Engineer: The target is riboflavin kinase from Thermococcus kodakarensis: MKKILMLIELSERNAIGRPVRITIRELADALNTSPQTVLRLLAELEDEGLIERKTEGRRTYIEILPKGLDFLQDICDKISNALSKGVIVGEVVSGLGEGAYYVRQYEPLIEEYLGFKPFPGTLNVKILFPKTVLDAVCNIRPVIIPGFVKDGRTFGDVKAYPVMIGGIKGAIVVPSRTIHPPRIAEIIAPVNLREALKLKDGDRVRLEVIQ

The starting binder is a nanobody, numbered sequentially rather than by an antibody scheme: EVQLLESGGGLVQPGGSLRLSCAASGFTFDDYAMSWVRQAPGKGPEWVSGIGAPLGTTYYADSVQGRFTISRDNSKNTLYLQMNSLRAEDTAVYYCARVILGFGGFYKDPEYIDSRGQGTLVTVSS

Folding the sequences together gives this model.
């Protein structure tokens, strides 16, 4: 665990293929650990060929070697594969605005493309895991709900990701014409999810995106 | 290019009133929710009020509820904030903001601000 966190810290400081100056104290503070532990971890990483250390005068430079990059990439691939299963954990939050209006406008298309008549409103979930809707659905193909024009107003395309939440089928909706907030998922469903699942602001929920 | 220009700030005594305006251009104003965000000296941004599109549903922070009124004139691409019963703690730079519009709503967190203007200073002092 701490070896991985040290490589991540060095990578954030741009040490991949590039010697960077860093002190033992800086690493100990970043890893919330002792200088002795940092020295031991650096020695282990160096012995494994993951990093190289160089000293010029009183300054230490550390570089992540190609093997160290491969080690990080393998972990990244494993995490991405785990997250690509479309699991989201988050907290219920209240959105401000006109969600019921927007759901009503798309209702015929939601029914056609997603197979349910939506309750007019959204459940909003601030994502705790992973970080964003995009992280959770990066390898999942959305259902595209096409845009339209109604009453002189343009309604854009919507990406929809069918989900299960508390045994109820719904969908995460991502409108194409706005920059979607990276940490809030908006869910439509055939029922009022707050009432059906007894949810209030701050409650934890788990979503699974259906492939 | 999105452009937001705030005006109407100034010095006012406690209990006084000001009306802020924000001229918007470079986007279809009618299609976007808008907010006022303020930043007091030495503090982080604070969401003040929001107004939806197209219905114009209004929302207010607890600290300004009943004293401030947000409105918009879509024919003039202008957002307004009427501030009444001003207090010393209302002293801040006030920003007009276009908000990242989700499917169902807009959000208070300043991270969700898509664009904002340069701001207008409001000072409430005796």

Where does it sit?

Analyst: CDR2 and CDR3 meet the target's loop around Leu96 and Glu98 and the adjoining helix. CDR3 also reaches the strands carrying target Val158, Val173 and Glu186, while CDR1 faces target Arg153 and Arg177. Every structure and outcome here is a computed prediction, not a laboratory measurement.

Engineer: With that design as the template, what does threonine in place of Gly104 in CDR3 do?

Analyst: Predicted affinity is essentially unchanged, so the template stays. Threonine keeps the backbone hydrogen bonds to target Glu98 and Gly99 and adds a bond to Thr122, but some CDR1 and CDR2 contacts disappear.

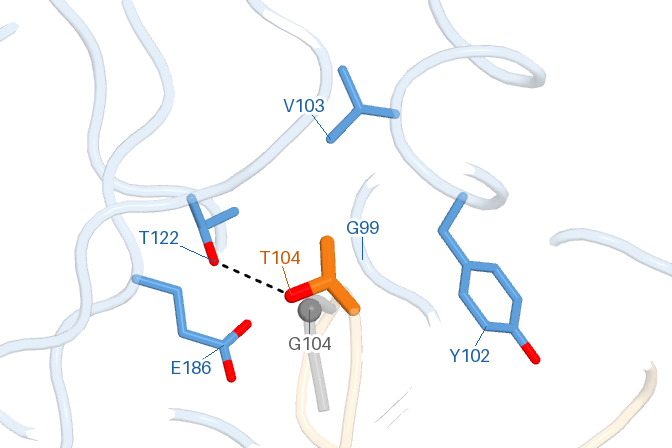
Threonine (orange) in place of Gly104 (gray), with target Gly99, Thr122 and Glu186 in blue. Dashes in these pictures mark polar contacts in a single prediction; a bond that most other predictions lack is treated as absent in the text.

Engineer: And valine in place of Glu111 in CDR3?

Analyst: It is predicted to be tolerated, but is not kept. The salt bridge to target Arg183 goes, perhaps offset by new packing from other binder residues against target Pro182.

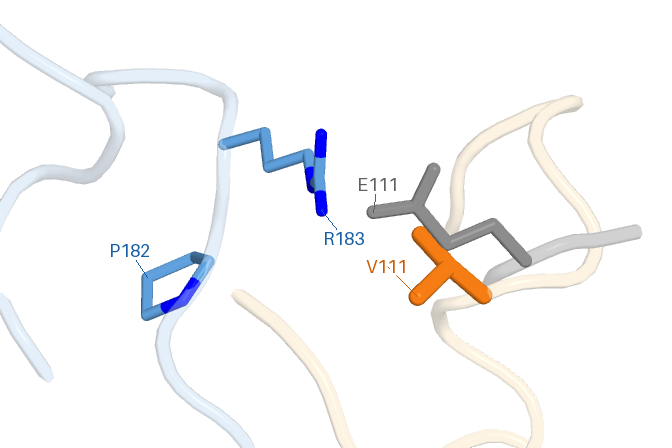
Valine in place of Glu111, with target Pro182 and Arg183.

Engineer: Lysine in place of Ala53 in CDR2?

Analyst: Predicted affinity is higher, and this variant becomes the template. Alanine's backbone bonds to target Glu98 and Tyr102. Lysine gives up the first bond but adds a side-chain hydrogen bond to that tyrosine, which may explain the gain.

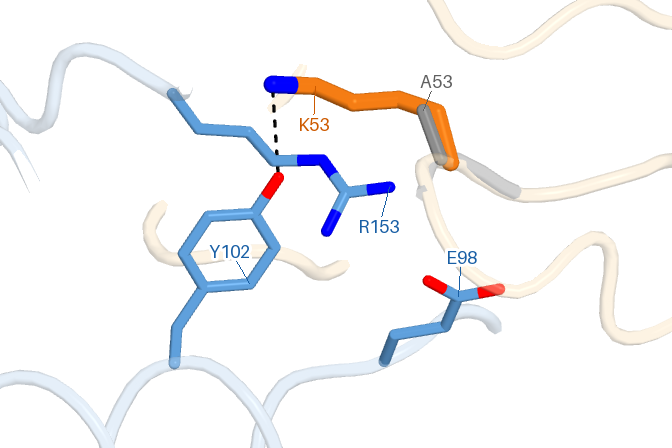
Lysine in place of Ala53, with target Glu98, Tyr102 and Arg153.

Engineer: What about alanine in place of Lys53, with glutamate in place of Val99 and tyrosine in place of Gly102 in CDR3?

Analyst: Computed binding goes down sharply. Where glycine makes little contact, tyrosine presses against target Val158, Val173 and Glu186, and neighbouring binder Phe103 and Gly104 lose backbone bonds. Crowding is plausible, but the lysine is also gone, and position 99 acquires a charge with no steady target partner.

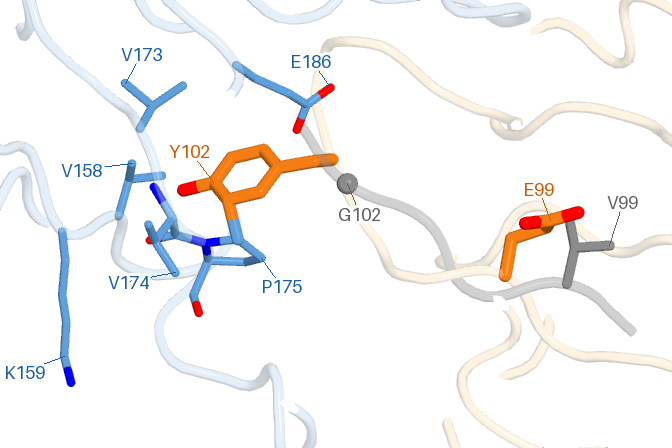
Tyrosine in place of Gly102 and glutamate in place of Val99, with target Val158, Val173 and Glu186.

Engineer: Glycine in place of Pro54 in CDR2?

Analyst: Predicted affinity decreases. Proline rests against target Tyr101, Tyr102 and Arg153. Glycine offers backbone bonds to Glu98 and Arg153 instead, apparently too little compensation in this template.

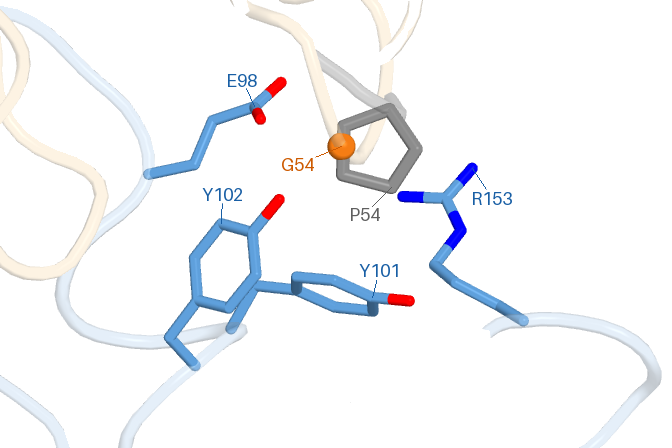
Glycine in place of Pro54, with target Glu98, Tyr101, Tyr102 and Arg153.

Engineer: Tyrosine in place of Ile100 in CDR3?

Analyst: This replacement is predicted to be damaging. Contact spreads from target His180 across Ile179 to Pro182, but binder Gly104 loses its bond to target Glu98. The larger ring may shift CDR3.

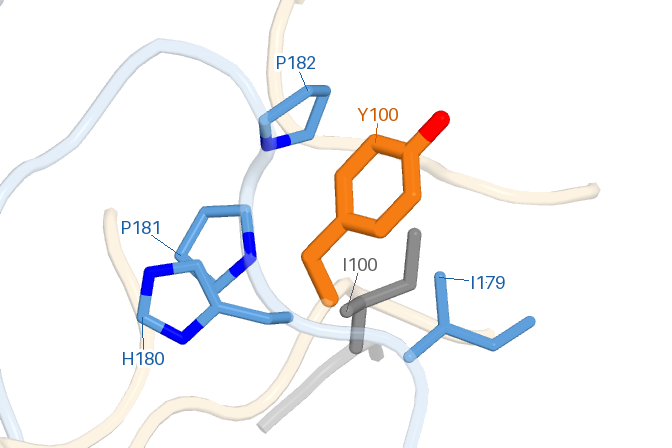
Tyrosine in place of Ile100, with target Ile179 through Pro182.

Engineer: Take serine in place of Lys53, leucine in place of Tyr59 and histidine in place of Gly105.

Analyst: Predicted affinity is lower. In CDR3, histidine adds bonds to target Leu96 and Thr122, but CDR2 loses its side-chain bonds to target Tyr102 and Gly97. No single replacement can be blamed.

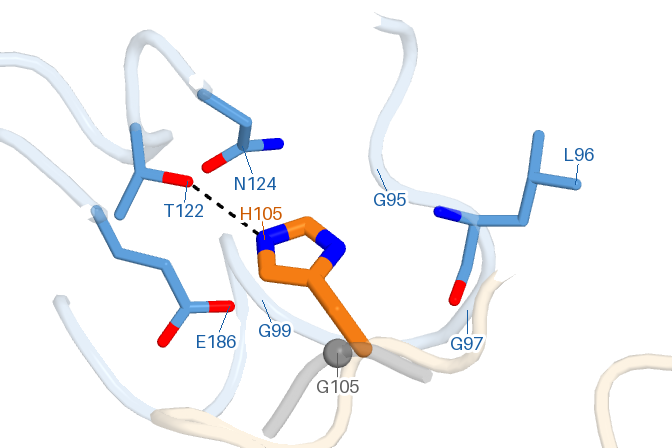
Histidine in place of Gly105, with target Gly95, Leu96 and Thr122.

Engineer: And glycine in place of Lys53, serine in place of Gly104 and threonine in place of Gly105?

Analyst: Computed binding holds about level, and the template keeps its lysine. Both new hydroxyls bond to the carboxylate of target Glu186, possibly making up for the bonds that position 53 loses to target Tyr102.

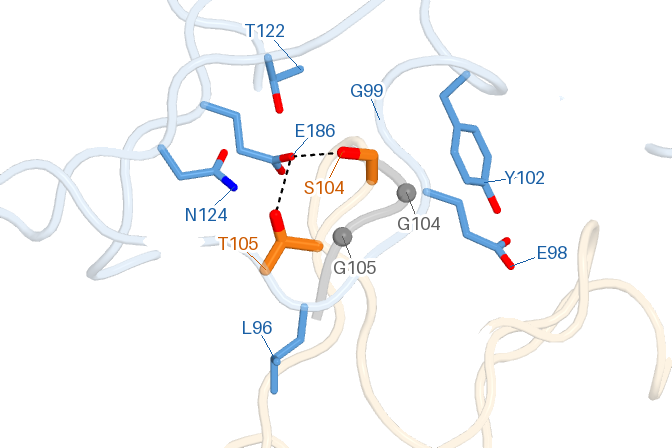
Serine in place of Gly104 and threonine in place of Gly105, with target Glu98, Tyr102 and Glu186.

Engineer: Arginine in place of Tyr107 in CDR3?

Analyst: Predicted affinity is far lower. Tyrosine lies against target Ser94, Gly95, Asn124 and Ile184 and bonds to Glu186, whereas arginine engages only Asn124 and Ile184. CDR2 contacts change too, suggesting that the long, charged side chain disturbs the wider fit.

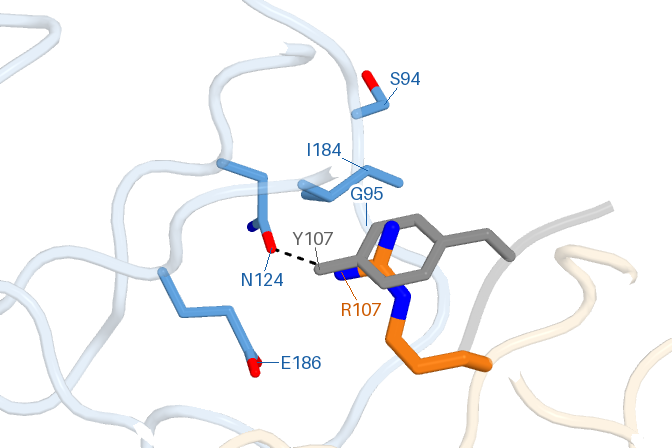
Arginine in place of Tyr107, with target Asn124, Ile184 and Glu186.

Engineer: What of tryptophan in place of Pro54, lysine in place of Phe103 and methionine in place of Phe106?

Analyst: Together they are predicted to be severely damaging. The binder cannot be placed reliably, so its new contacts are unknown. In the template, CDR3's Phe103 sits among target Tyr102, Val103, Tyr106, Val158 and Val173, probably a poor home for a charge, though the other replacements may contribute.

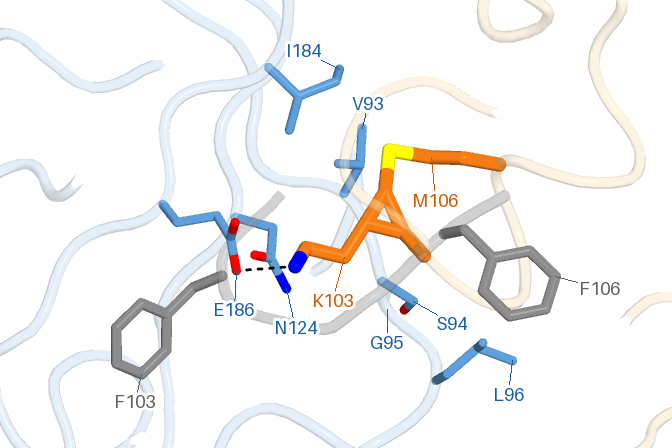
Lysine in place of Phe103 and methionine in place of Phe106, with the old binder overlaid on the new pose and target Leu96, Asn124 and Ile184 drawn.

Engineer: Glycine in place of Pro54, tyrosine in place of Val99 and valine in place of Tyr107?

Analyst: Predicted affinity increases, and all three enter the template. Gly54 trades packing for backbone bonds to target Glu98, Tyr102 and Arg153, while binder Leu101 gains contact with target Pro175 and Arg177. Yet Tyr99 has no steady target partner, and Val107 gives up the old ring's packing and hydrogen bond. Since Gly54 alone lowers predicted affinity, context seems to matter, but the contacts do not show how.

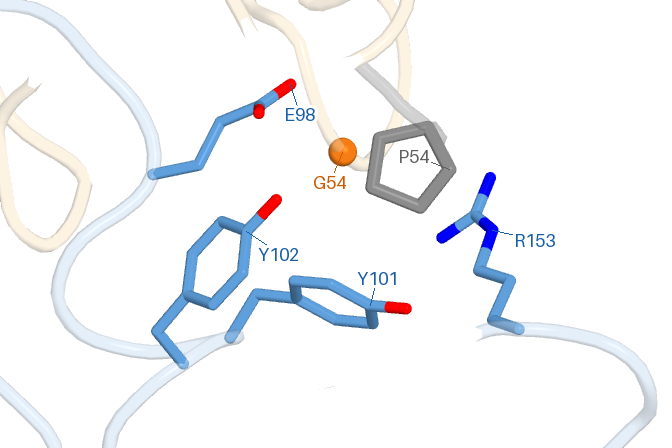
Glycine in place of Pro54, with target Glu98, Tyr102 and Arg153.

Engineer: Histidine in place of Phe103?

Analyst: Computed binding goes down steeply, and no dependable arrangement of the complex emerges. Histidine is smaller and more polar than phenylalanine, so it probably cannot satisfy the target's cluster of valines and tyrosines.

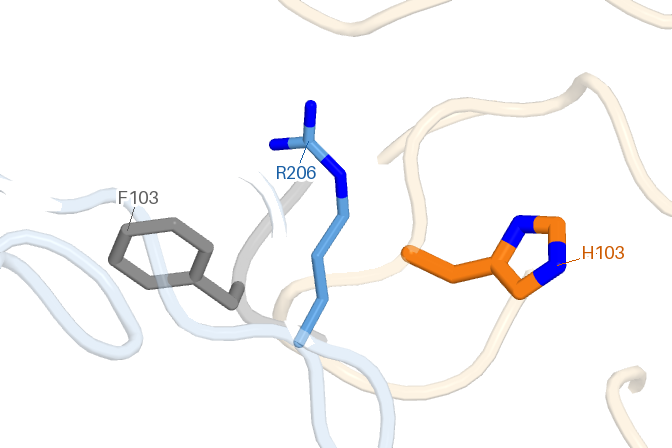
Histidine in place of Phe103, with the old binder overlaid on the new pose and target Arg206 drawn.

Engineer: Proline in place of Ile100?

Analyst: Predicted affinity is slightly higher, making this variant the template. Isoleucine only grazes target His180 and Pro182, and proline has no lasting contact, so the contacts offer no explanation. Proline may help by restraining the loop.

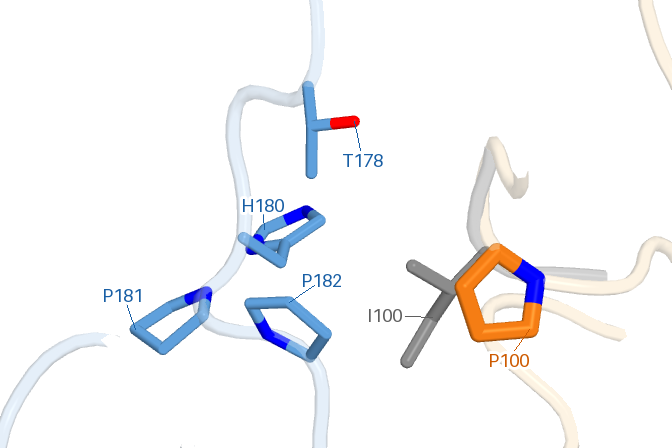
Proline in place of Ile100, with target His180 and Pro182.

Engineer: Methionine in place of Gly104?

Analyst: Predicted affinity decreases greatly. Methionine pushes in among target Glu98, Gly99, Tyr102, Thr122 and Glu186, but the backbone bond to Glu98 goes, as does binder Tyr59's hold on target Gly97. Given the threonine and serine variants, there seems to be room only for small side chains.

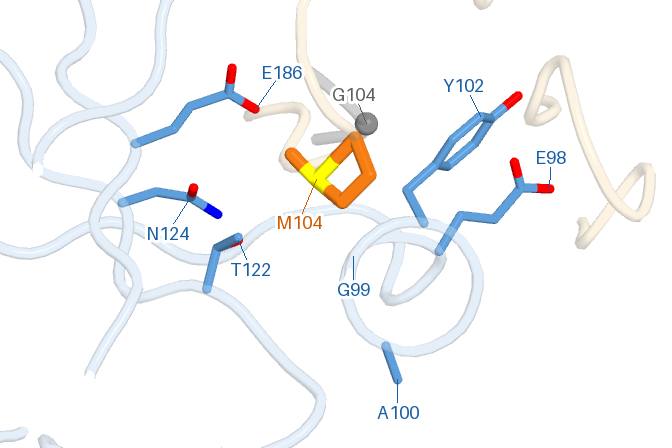
Methionine in place of Gly104, with target Glu98, Tyr102 and Thr122.

Engineer: Tyrosine in place of Asp114 in CDR3?

Analyst: Computed binding scarcely moves, and the template stands. Aspartate skims target His180, while tyrosine leans on Arg183, a contact that appears to add little.

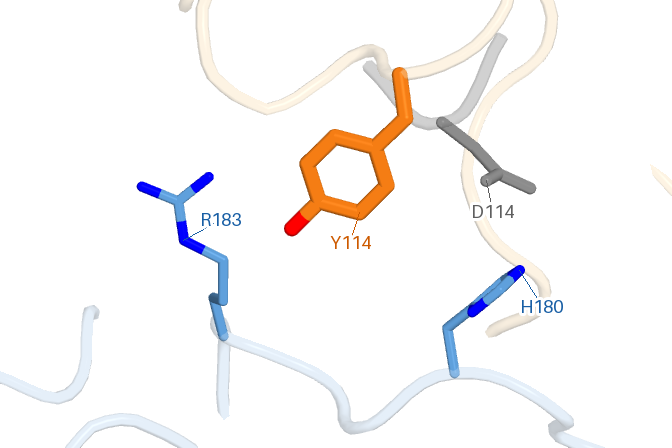
Tyrosine in place of Asp114, with target His180 and Arg183.

Engineer: How about serine in place of Gly52, aspartate in place of Leu55 and leucine in place of Gly102?

Analyst: Predicted affinity is much lower. Positions 52 and 102 make only glancing contact before and after. Asp55 forms a salt bridge with target Arg153, but loses leucine's packing against target Tyr101 and puts a negative charge beside Glu98. Repulsion may explain why several CDR2 backbone bonds to that glutamate vanish, although no variant isolates the aspartate.

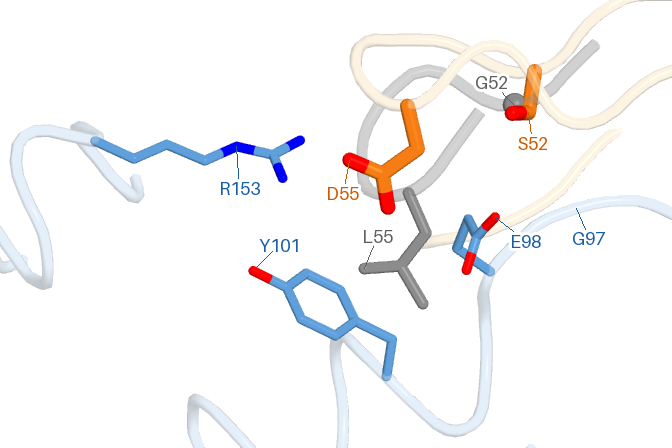
Aspartate in place of Leu55 and serine in place of Gly52, with target Glu98, Tyr101 and Arg153.

Engineer: And isoleucine in place of Leu55, leucine in place of Gly102 and serine in place of Gly104?

Analyst: The combination is predicted to be tolerated, without displacing the template. Isoleucine preserves leucine's contacts with target Glu98 and Tyr101, Leu102 reaches target Pro182, and Ser104 adds bonds to target Gly99 and Glu186. Binder Glu111 loses its salt bridge, which may offset those additions.

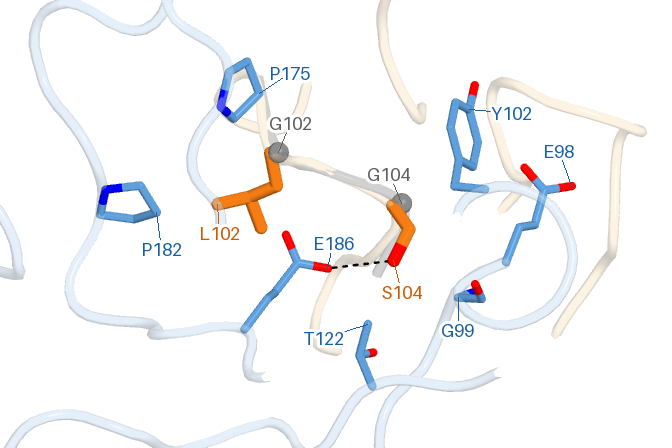
Serine in place of Gly104 and leucine in place of Gly102, with target Gly99, Pro182 and Glu186.

Engineer: Which design comes out best overall?

Analyst: The one carrying Lys53, Gly54, Tyr99, Pro100 and Val107. Its interface is modelled with confidence, and its predicted affinity is far higher than the starting design's: EVQLLESGGGLVQPGGSLRLSCAASGFTFDDYAMSWVRQAPGKGPEWVSGIGKGLGTTYYADSVQGRFTISRDNSKNTLYLQMNSLRAEDTAVYYCARYPLGFGGFVKDPEYIDSRGQGTLVTVSS

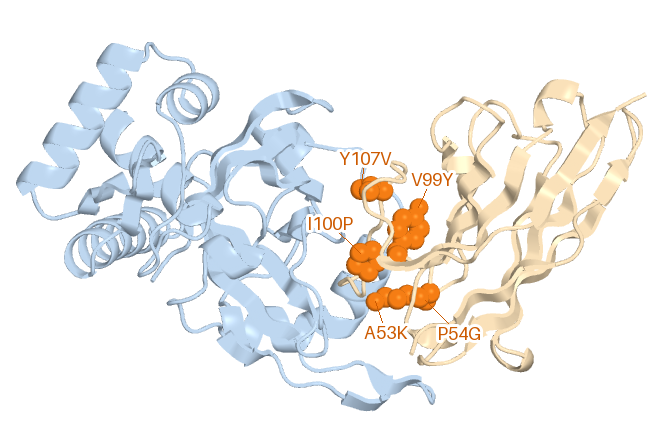
The whole final complex, with the target pale blue, the binder pale orange and side chains that differ from the start as orange spheres.

Engineer: So what does this target want from a binder?

Analyst: The predictions favor phenylalanine at binder position 103, in the hydrophobic cluster between the target's helix and strands. Beside it, they favor a small residue at 104 that preserves the backbone bond to target Glu98. CDR2 residues 53 to 57 surround that same glutamate with backbone bonds, with lysine favored at 53 and a branched hydrophobic residue at 55 against target Tyr101. Binder Trp47, Tyr59 and Phe106 cover target Leu96, though none is varied alone. Gly54, Tyr99 and Val107 are supported only as a set, and Pro100 adds a little.

The predictions argue against polar or charged residues at 103, bulk at 104, tyrosine at 100, arginine at 107 and probably an acid at 55. Extra contacts alone often bring no gain in computed binding, particularly when they cost backbone bonds to target Glu98.